The target is a DUF4174 domain-containing protein from Phaeodactylibacter luteus, possibly just one domain of it, and the starting design is a 69-residue minibinder. Every structure and every effect on binding described here is a computed estimate, not a measurement.

Target: MQRKHCHTKATSMKYLLLSACSFLCGVAVWAQPLRAHLWESRPLILAANRADAPTLQGQLAILTQHQGEVTARDLVVYQIFPEYGLSPSGQELTPQQHAGLLKAYGPFSADQLTVVLIGKDGTVKLRQEGLVAHEALWGLIDGMPMRKIEMQREKKRHGAPGQYSGKSEQF

Starting design: NLSEEEQDELVDDFQELYDELAAQKLSKKEAKRRAKFILDLIDEFYADFGPKRKARADKIKEKLKEIEQ

Predicted structure:
């Protein structure tokens, strides 16, 4: 019984230190803030020195202007600064979450936007300094096998990709 | 209602997902979760495949089940 065997090992003594349960939830390689996105979303990390950096604001404006395409590709945007970060919902990351992202994907440029795209498989698909055009971002994502399957799945449910513009009414 | 080209493309994409999984250095636990995810995804399309594509999908599913165990 493979599943029970795996869980039994996980339950034992290590978890009785489990006053630290939150720590155990975070032991995977990408643990902490990005584990919930595995197989669900494509995290896009935007790292800048300041929230008002022109390139960061330019990148955010591109994403806002193309929100339907962002949502269709399950992109979720994190903003990371030297002293704090923002989740996709705009909430400030906990210090632990912020430190975890810096450890996993840093160091970041002191004076340029860094853009990191993470696939649904948890691996880095793009790391670039400077603004990324939406066409380049879509082209990269739409070439991924998981994305191509998603587009077929959407086509099967609704006839053709984009037939309903996906998200027009729900936002 | 998938065309033959669409079926081939899907099976090719499933093969690539398997190849990527097999090449990654994931923990056994994470590899099992990913394998199950891909198996479930293949099953969403399986009834739409003709016999040739079902046979290809079956080979992919076989390998995924070995990882899932």
């Amino acid at each position: 019984m493979q599943r029970k065997h795996c869980h039994t090992k996980a339950t034992s003594m290590k978890y009785l230190l489990l006053s630290a349960c939150s720590f155990l939830c975070g032991v995977a390689v990408w643990a902490q803030p990005l584990r919930a996105h595995l197989w669900e979303s494509r995290p896009l990390i935007l790292a800048a020195n300041r929230a008002d950096a022109p390139t960061l604001q330019g990148q955010l404006a591109i994403l806002t202007q193309h929100q339907g395409e962002v949502t269709a590709r399950d992109l979720v945007v994190y903003q990371i600064f030297p002293e704090y970060g923002l989740s996709p919902s705009g909430q400030e990351l906990t210090p632990q979450q912020h430190a975890g992202l810096l450890k996993a994907y840093g160091p970041f440029s002191a004076d340029q936007l860094t853009v990191v795209l993470i696939g649904k498989d948890g691996t880095v698909k793009l790391r670039q300094e400077g603004l990324v055009a939406h066409e380049a971002l879509w082209g990269l994502i739409d070439g991924m096998p998981m994305r191509k399957i998603e587009m077929q799945r959407e086509k099967k449910r609704h006839g053709a990709p984009g037939q309903y513009s996906g998200k027009s009414e729900q936002f | 209602n998938l065309s033959e080209e669409e079926q081939d493309e899907l099976v090719d994409d499933f093969q690539e997902l398997y190849d990527e999984l097999a090449a990654q250095k994931l923990s056994k636990k994470e590899a099992k979760r990913r394998a199950k995810f891909i198996l479930d995804l293949i099953d969403e399309f399986y009834a739409d495949f003709g016999p040739k594509r079902k046979a290809r999908a079956d080979k992919i599913k076989e390998k995924l089940k070995e990882i899932e165990q």

The binder lays two helices against a helical stretch of the target. Its Leu10, Phe14, Leu17, Leu41 and Phe45 gather around target Ile149, while Glu6, Asp13, Glu44 and Asp48 form salt bridges with target Lys155, Lys148, Arg153 and Lys156, respectively. Binder Arg34 and Phe37 rest on target Trp39, in a loop. Residues numbered above 69 always belong to the target; lower numbers are the binder's unless marked otherwise.

Each step edits the template, the best design so far, which is replaced only by a variant predicted to bind better.

With p.Leu10Phe + p.Glu16Asp, the binder is predicted to hold the target less firmly. In the first helix, Phe10 keeps the leucine's contacts with Ile149 and Gln152, and Asp16 still touches Pro145, but the pose shifts. A bulkier ring or a shorter acid may seat the helix differently. The starting design remains the template.

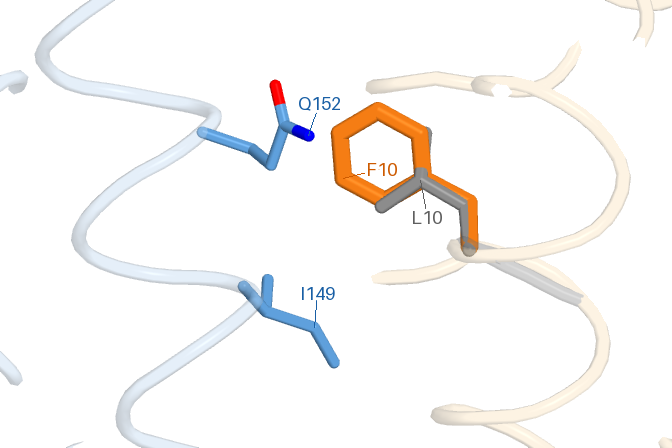
The p.Leu10Phe site by target Ile149 and Gln152, old binder overlaid on the new pose, with the old side chain gray, the new one orange and target residues blue. Only one of the repeated predictions is pictured each time, with dashes for its possible hydrogen bonds; the text counts only contacts that most of the models share.

For the p.Gln24Met + p.Glu30Asn variant, the predicted strength of binding grows. Gln24, in the loop between the helices, only grazes Asp121 and Thr123, whereas Met24 lies against target Trp39. Asn30 gives up a salt bridge to target Arg35, and Glu9 gains one to Lys148. Methionine on an aromatic ring is a plausible benefit, though the edits cannot be separated. Both enter the template.

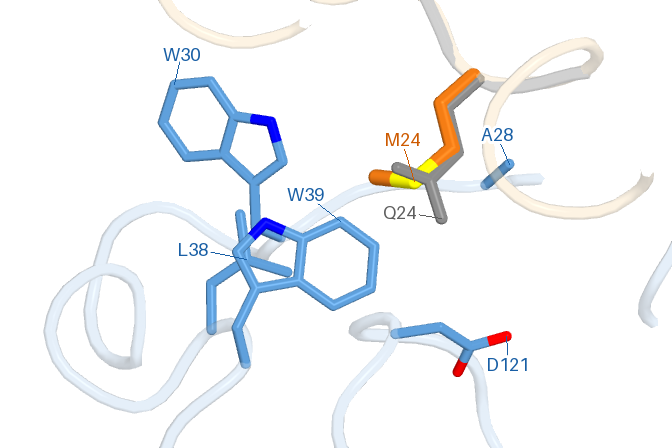
An overlay of p.Gln24Met with target Trp30, Leu38, Trp39 and Asp121.

Here is the prediction for p.Phe14Leu + p.Met24Pro: binding is down. Leu14 still meets Ile149, but Pro24 loses target Trp39 and finds no lasting partner, and Leu10 leaves Gln152. Proline is short and restricts the backbone, which may keep the loop from reaching the target. Neither edit is kept.

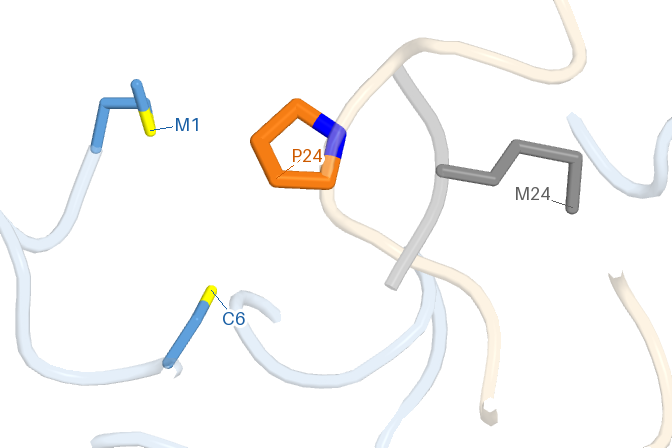
An overlay of p.Met24Pro with target Met1 and Cys6.

With p.Leu2Phe + p.Asp48Gln, the modelled hold on the target loosens. Near the binder's N-terminus, Phe2 lies on Gln152 and Lys156, where leucine only brushes Gln152. Neutral Gln48, in the second helix, touches Lys156 but cannot form the aspartate's salt bridge, and the Glu9 bridge to Lys148 also goes. Lost charge pairing may outweigh the added packing. The template stands.

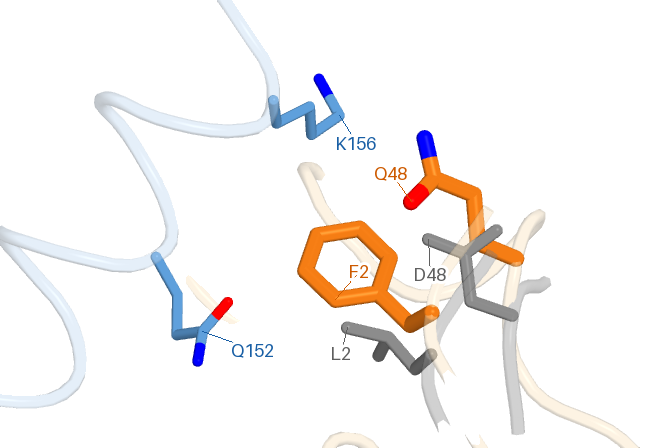
The edits p.Leu2Phe + p.Asp48Gln beside target Gln152 and Lys156.

For p.Leu2Phe + p.Arg34His, the computed strength of binding rises. Phe2 makes the same contacts as in the previous step, now with Asp48 intact. His34 retains the arginine's contact with target Trp39 and adds a hydrogen bond to the Asp121 backbone, although Met24 leaves the tryptophan. A compact ring able to both pack and hydrogen bond seems suited to these target loops. Both edits are carried forward.

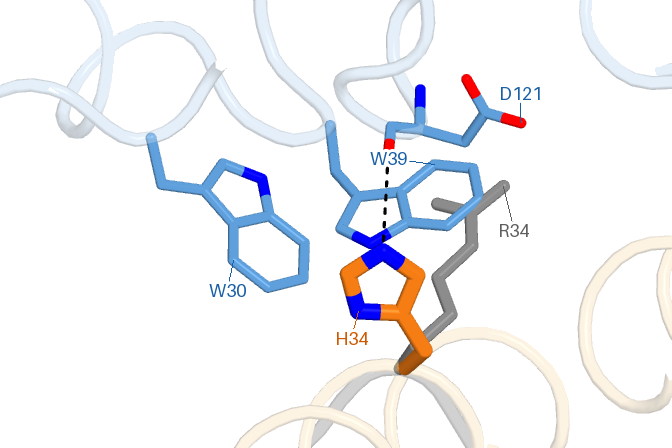
An overlay of p.Arg34His with target Trp30, Trp39 and Asp121.

The forecast for p.Glu6Leu + p.Glu44Asn is that binding is sharply down. Leu6 trades a salt bridge with Lys155 for packing on Gln152, which Phe2 no longer touches. Asn44 keeps a backbone hydrogen bond to Lys156 but loses the bridges to Arg153 and Arg157. Removing two acids from such a basic surface is the likely cost, and the pair is discarded.

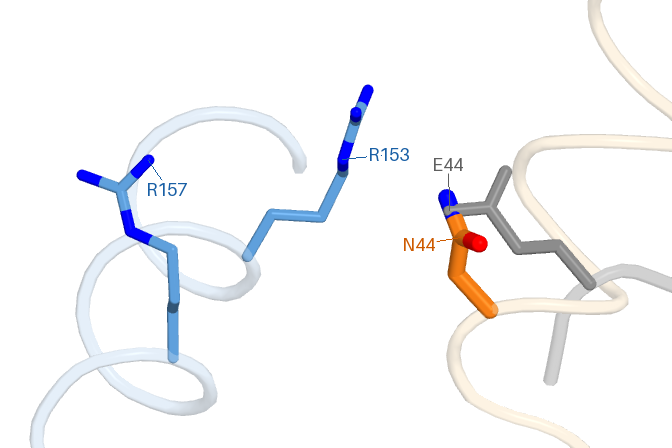
The p.Glu44Asn site facing target Arg153 and Arg157.

With p.Met24Arg + p.Arg33Tyr, the binder is expected to grip more firmly. Met24 by now rests on Asp121 and Thr123; Arg24 keeps the Thr123 contact and donates a hydrogen bond to the Asp121 backbone. Arg33 sits near the like-charged target Arg35, whereas Tyr33 packs against target Leu38. His34 also gains target Leu38 and a hydrogen bond to target Trp39. Relieved repulsion and a closer fit to the loops may both help, and both edits join the template.

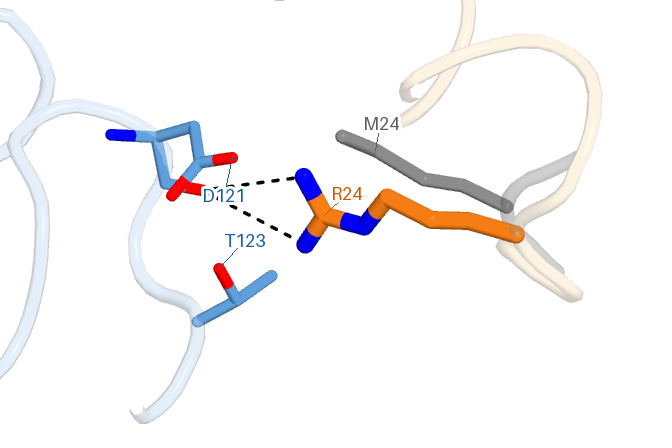
The p.Met24Arg site beside target Asp121 and Thr123.

For the p.Phe2Val + p.Phe14Met variant, the predicted strength of binding persists, roughly unchanged. Val2 lets go of Gln152 and Lys156, and Met14 only skims Ile149, while Leu17 picks up Met146 and Tyr33 reaches target Trp39. These gains may offset the losses, or neither phenylalanine may contribute much. The template is retained.

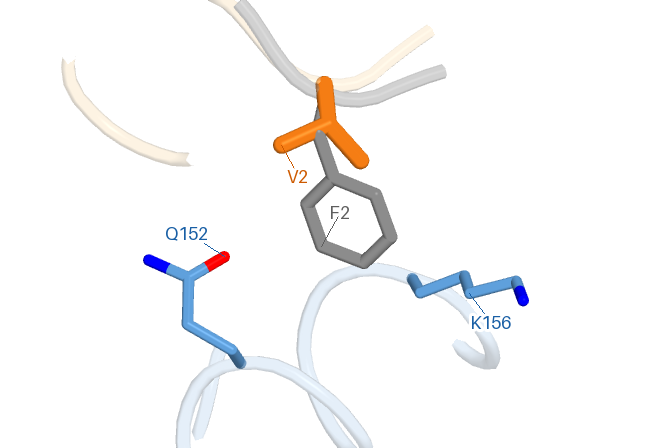
The p.Phe2Val site near target Gln152 and Lys156.

The computed call for p.Glu9Ser + p.Phe14Met is that binding is about flat. Short Ser9, in the first helix, loses the glutamate's hydrogen bond to Gln152, and Glu44 loses Arg157. Met14 again draws back from Ile149 as Leu17 meets Met146. The hydrogen bond appears to be worth little, perhaps because water can replace it. Nothing is carried forward.

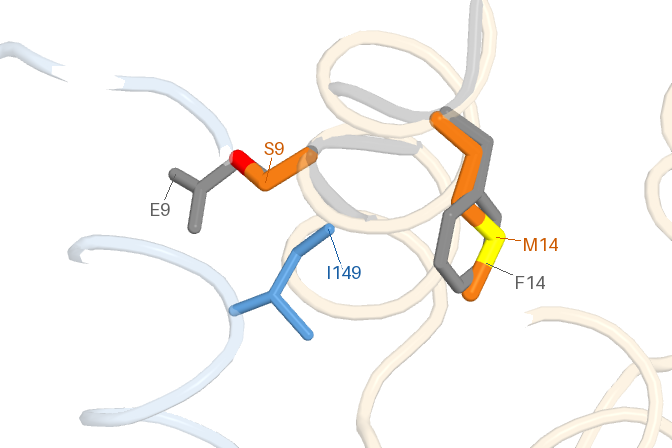
An overlay of p.Glu9Ser + p.Phe14Met with target Ile149.

With p.Asp13Thr + p.His34Tyr, the predicted hold is much weaker. Thr13 keeps Pro145 and Ile149 but loses Lys148, along with the negative charge that suits a lysine. Tyr34 hydrogen bonds to the Asp121 backbone, yet gives up target Leu38 and the hydrogen bond to target Trp39. The larger ring may fit poorly, though either edit could be responsible. Both are dropped.

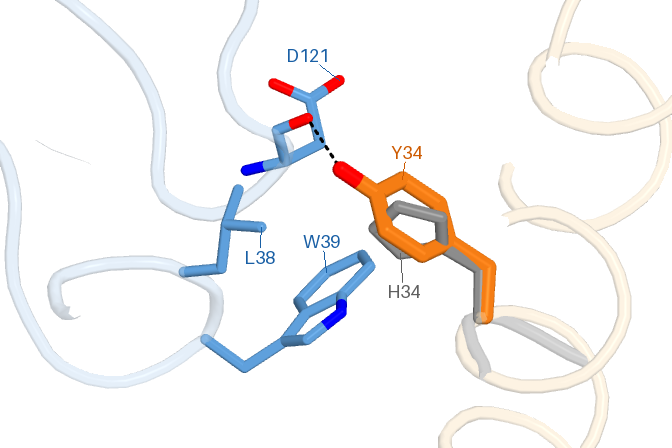
An overlay of p.His34Tyr with target Leu38, Trp39 and Asp121.

For p.Phe14Thr + p.Glu16Ile, the expected strength of binding shrinks greatly. In the template these positions touch Ile149 and Pro145, but the variant cannot be placed on the target with confidence, so no new contacts can be read. Both new residues branch at the beta carbon, which could unsettle the first helix. The template stays.

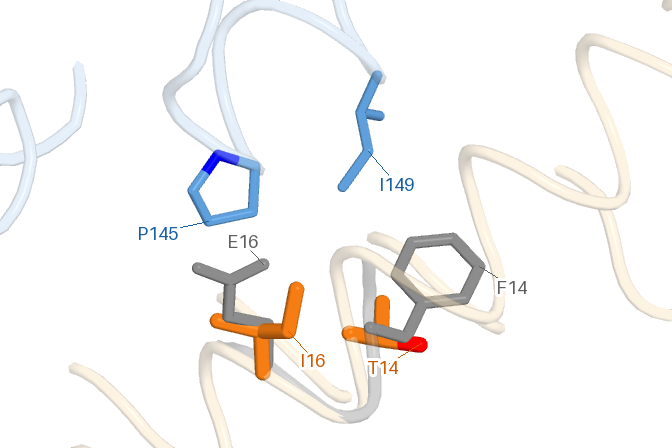
The p.Phe14Thr + p.Glu16Ile variant laid onto the earlier pose, with target Pro145 and Ile149.

Here is the prediction for p.Glu16Phe + p.His34Leu: binding is far down. Phe16 still touches Pro145. Leu34 packs on target Leu38 and Trp39, but its side chain cannot hydrogen bond, and it loses Asp121. The pose shifts, and Leu17 leaves target Trp39. Hydrophobic contact alone may be a poor substitute for the polar groups removed. The pair is set aside.

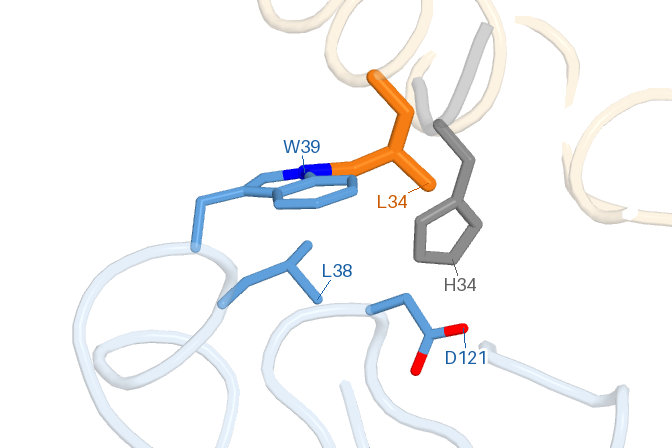
The p.His34Leu site among target Leu38, Trp39 and Asp121.

With p.Glu16Ile + p.Leu41Phe, the modelled grip is far looser, and again no reliable pose emerges. Leu41, in the second helix, normally meets Met146 and Ile149, where a ring might crowd the interface. However, both variants without a reliable pose share Ile16, which makes that edit at least as suspect. Neither is adopted.

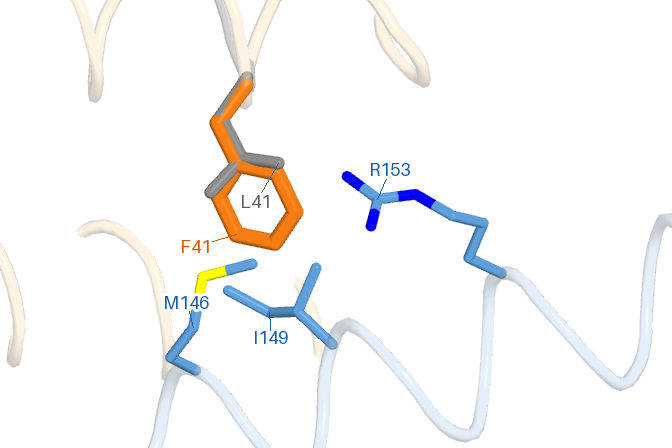
The p.Leu41Phe site laid onto the earlier pose, with target Met146, Ile149 and Arg153.

For the p.Leu10Tyr + p.Glu44Asp variant, the predicted strength of binding falls. Tyr10 keeps Ile149 and Gln152, but Phe2 loses Gln152 and His34 loses Asp121. The shorter Asp44 bridges to Arg153 and no longer to Arg157. As with Phe10 earlier, an aromatic ring may be too bulky here. The template is unchanged.

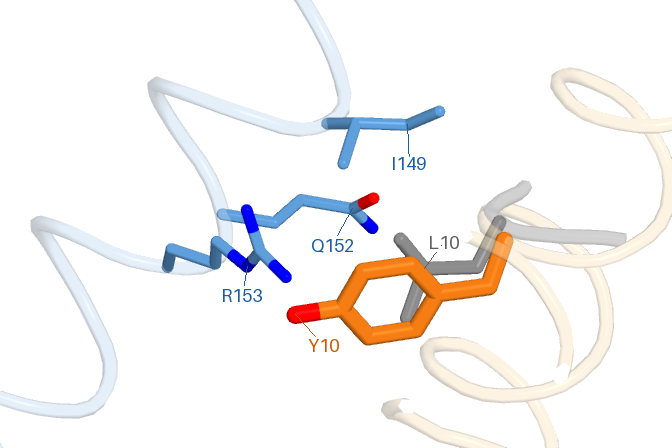
The p.Leu10Tyr site beside target Ile149, Gln152 and Arg153.

The forecast for p.Phe2Leu + p.Phe14Tyr is that binding is essentially level. Leu2 keeps Gln152 but not Lys156, and Tyr14 meets Ile149 as phenylalanine does. Leu41 loses Ile149 and Glu44 loses Arg157, while Tyr33 gains target Trp39. Both edited positions seem tolerant, but the template is not replaced.

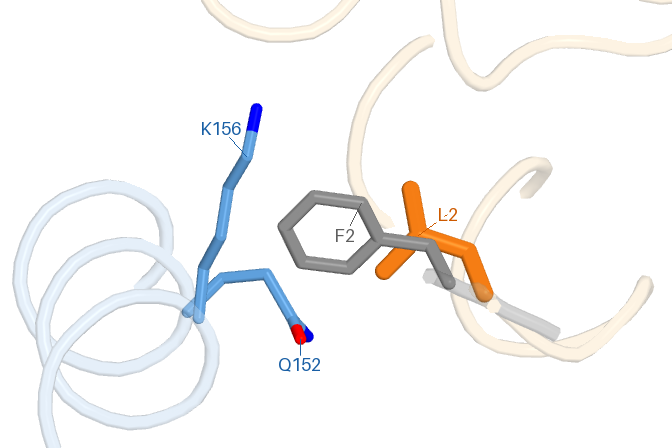
The p.Phe2Leu site near target Gln152 and Lys156.

With p.Glu9Ile + p.Phe14Met, the binder is predicted to hold the target about as firmly. Ile9 has no persistent contact in place of the Gln152 hydrogen bond, and Met14 once more skims Ile149 while Leu17 gains Met146. Since serine behaves similarly, position 9 probably contributes little. The template remains.

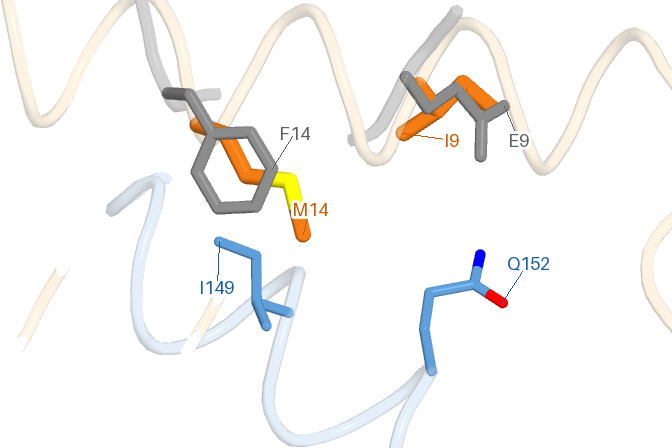
The edits p.Glu9Ile + p.Phe14Met near target Ile149 and Gln152.

For p.Asn30Ser + p.Glu44Asp, the computed strength of binding is much the same. Neither residue at position 30 holds a steady target contact, and Asp44 again keeps only the bridge to Arg153. That bridge appears sufficient, pointing to Tyr10 as the likelier cause of the earlier decline with Asp44. Neither edit is taken up.

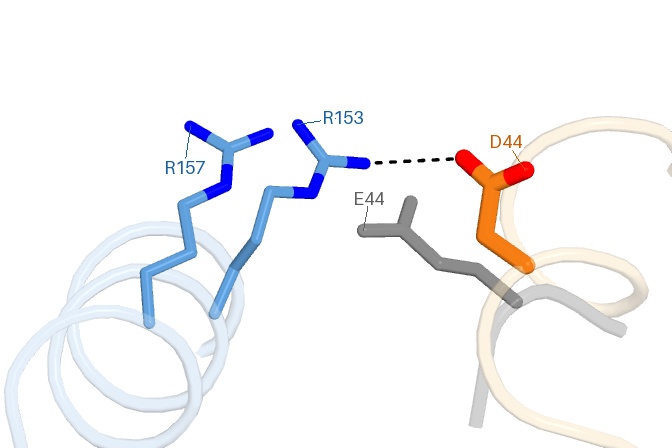
The p.Glu44Asp site facing target Arg153 and Arg157.

Here is the prediction for p.Tyr33Arg + p.Glu44Ile: binding is down. Arg33 surrenders target Leu38 and returns a positive charge to the vicinity of target Arg35. Ile44 packs against Arg153 and Lys156 but forms no salt bridge. Both edits plausibly worsen the charge match, and both are left out.

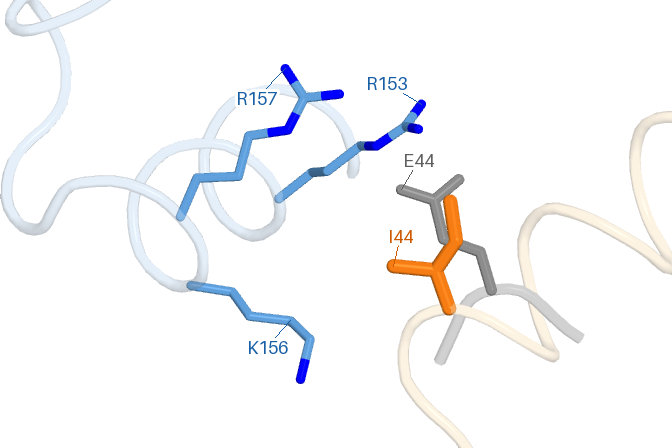
The p.Glu44Ile site among target Arg153, Lys156 and Arg157.

The best design overall carries p.Leu2Phe + p.Gln24Arg + p.Glu30Asn + p.Arg33Tyr + p.Arg34His. It is predicted to bind far better than the start, with a confidently modelled interface.

Final design: NFSEEEQDELVDDFQELYDELAARKLSKKNAKYHAKFILDLIDEFYADFGPKRKARADKIKEKLKEIEQ

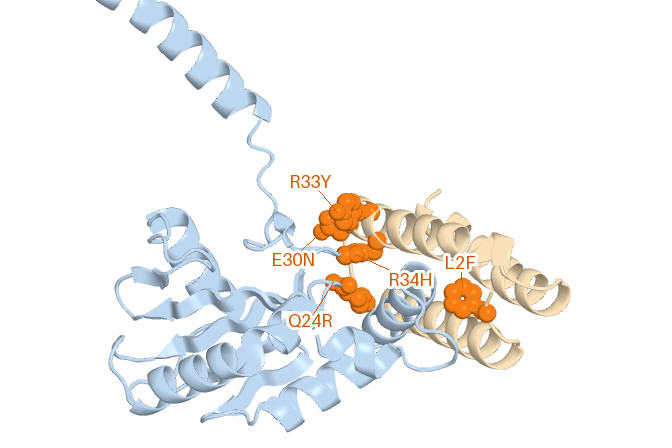
The whole final complex, target pale blue and binder pale orange, with side chains that differ from the start as orange spheres.

The predictions favor a hydrophobic center flanked by acids, though paired edits leave individual contributions uncertain. Binder Leu10, Leu17, Phe37, Leu41 and Phe45 cover target Pro145, Met146, Ile149 and Trp39, with leucine preferred to an aromatic ring at position 10. Glu6, Asp13, Asp48 and an acid of either length at position 44 face the target's lysines and arginines. At the target's loops, the favored set is Arg24 for a backbone hydrogen bond, Tyr33 for packing, and His34 for both. Positions 2, 9 and 30 appear permissive, and position 14 accepts phenylalanine, tyrosine or methionine.

The predictions argue against neutralizing the acids at positions 6, 13, 44 and 48, placing proline at 24 or arginine at 33, and replacing His34. They also favor keeping Glu16: the contacts do not explain why, but every variant that changes it is predicted to bind less well.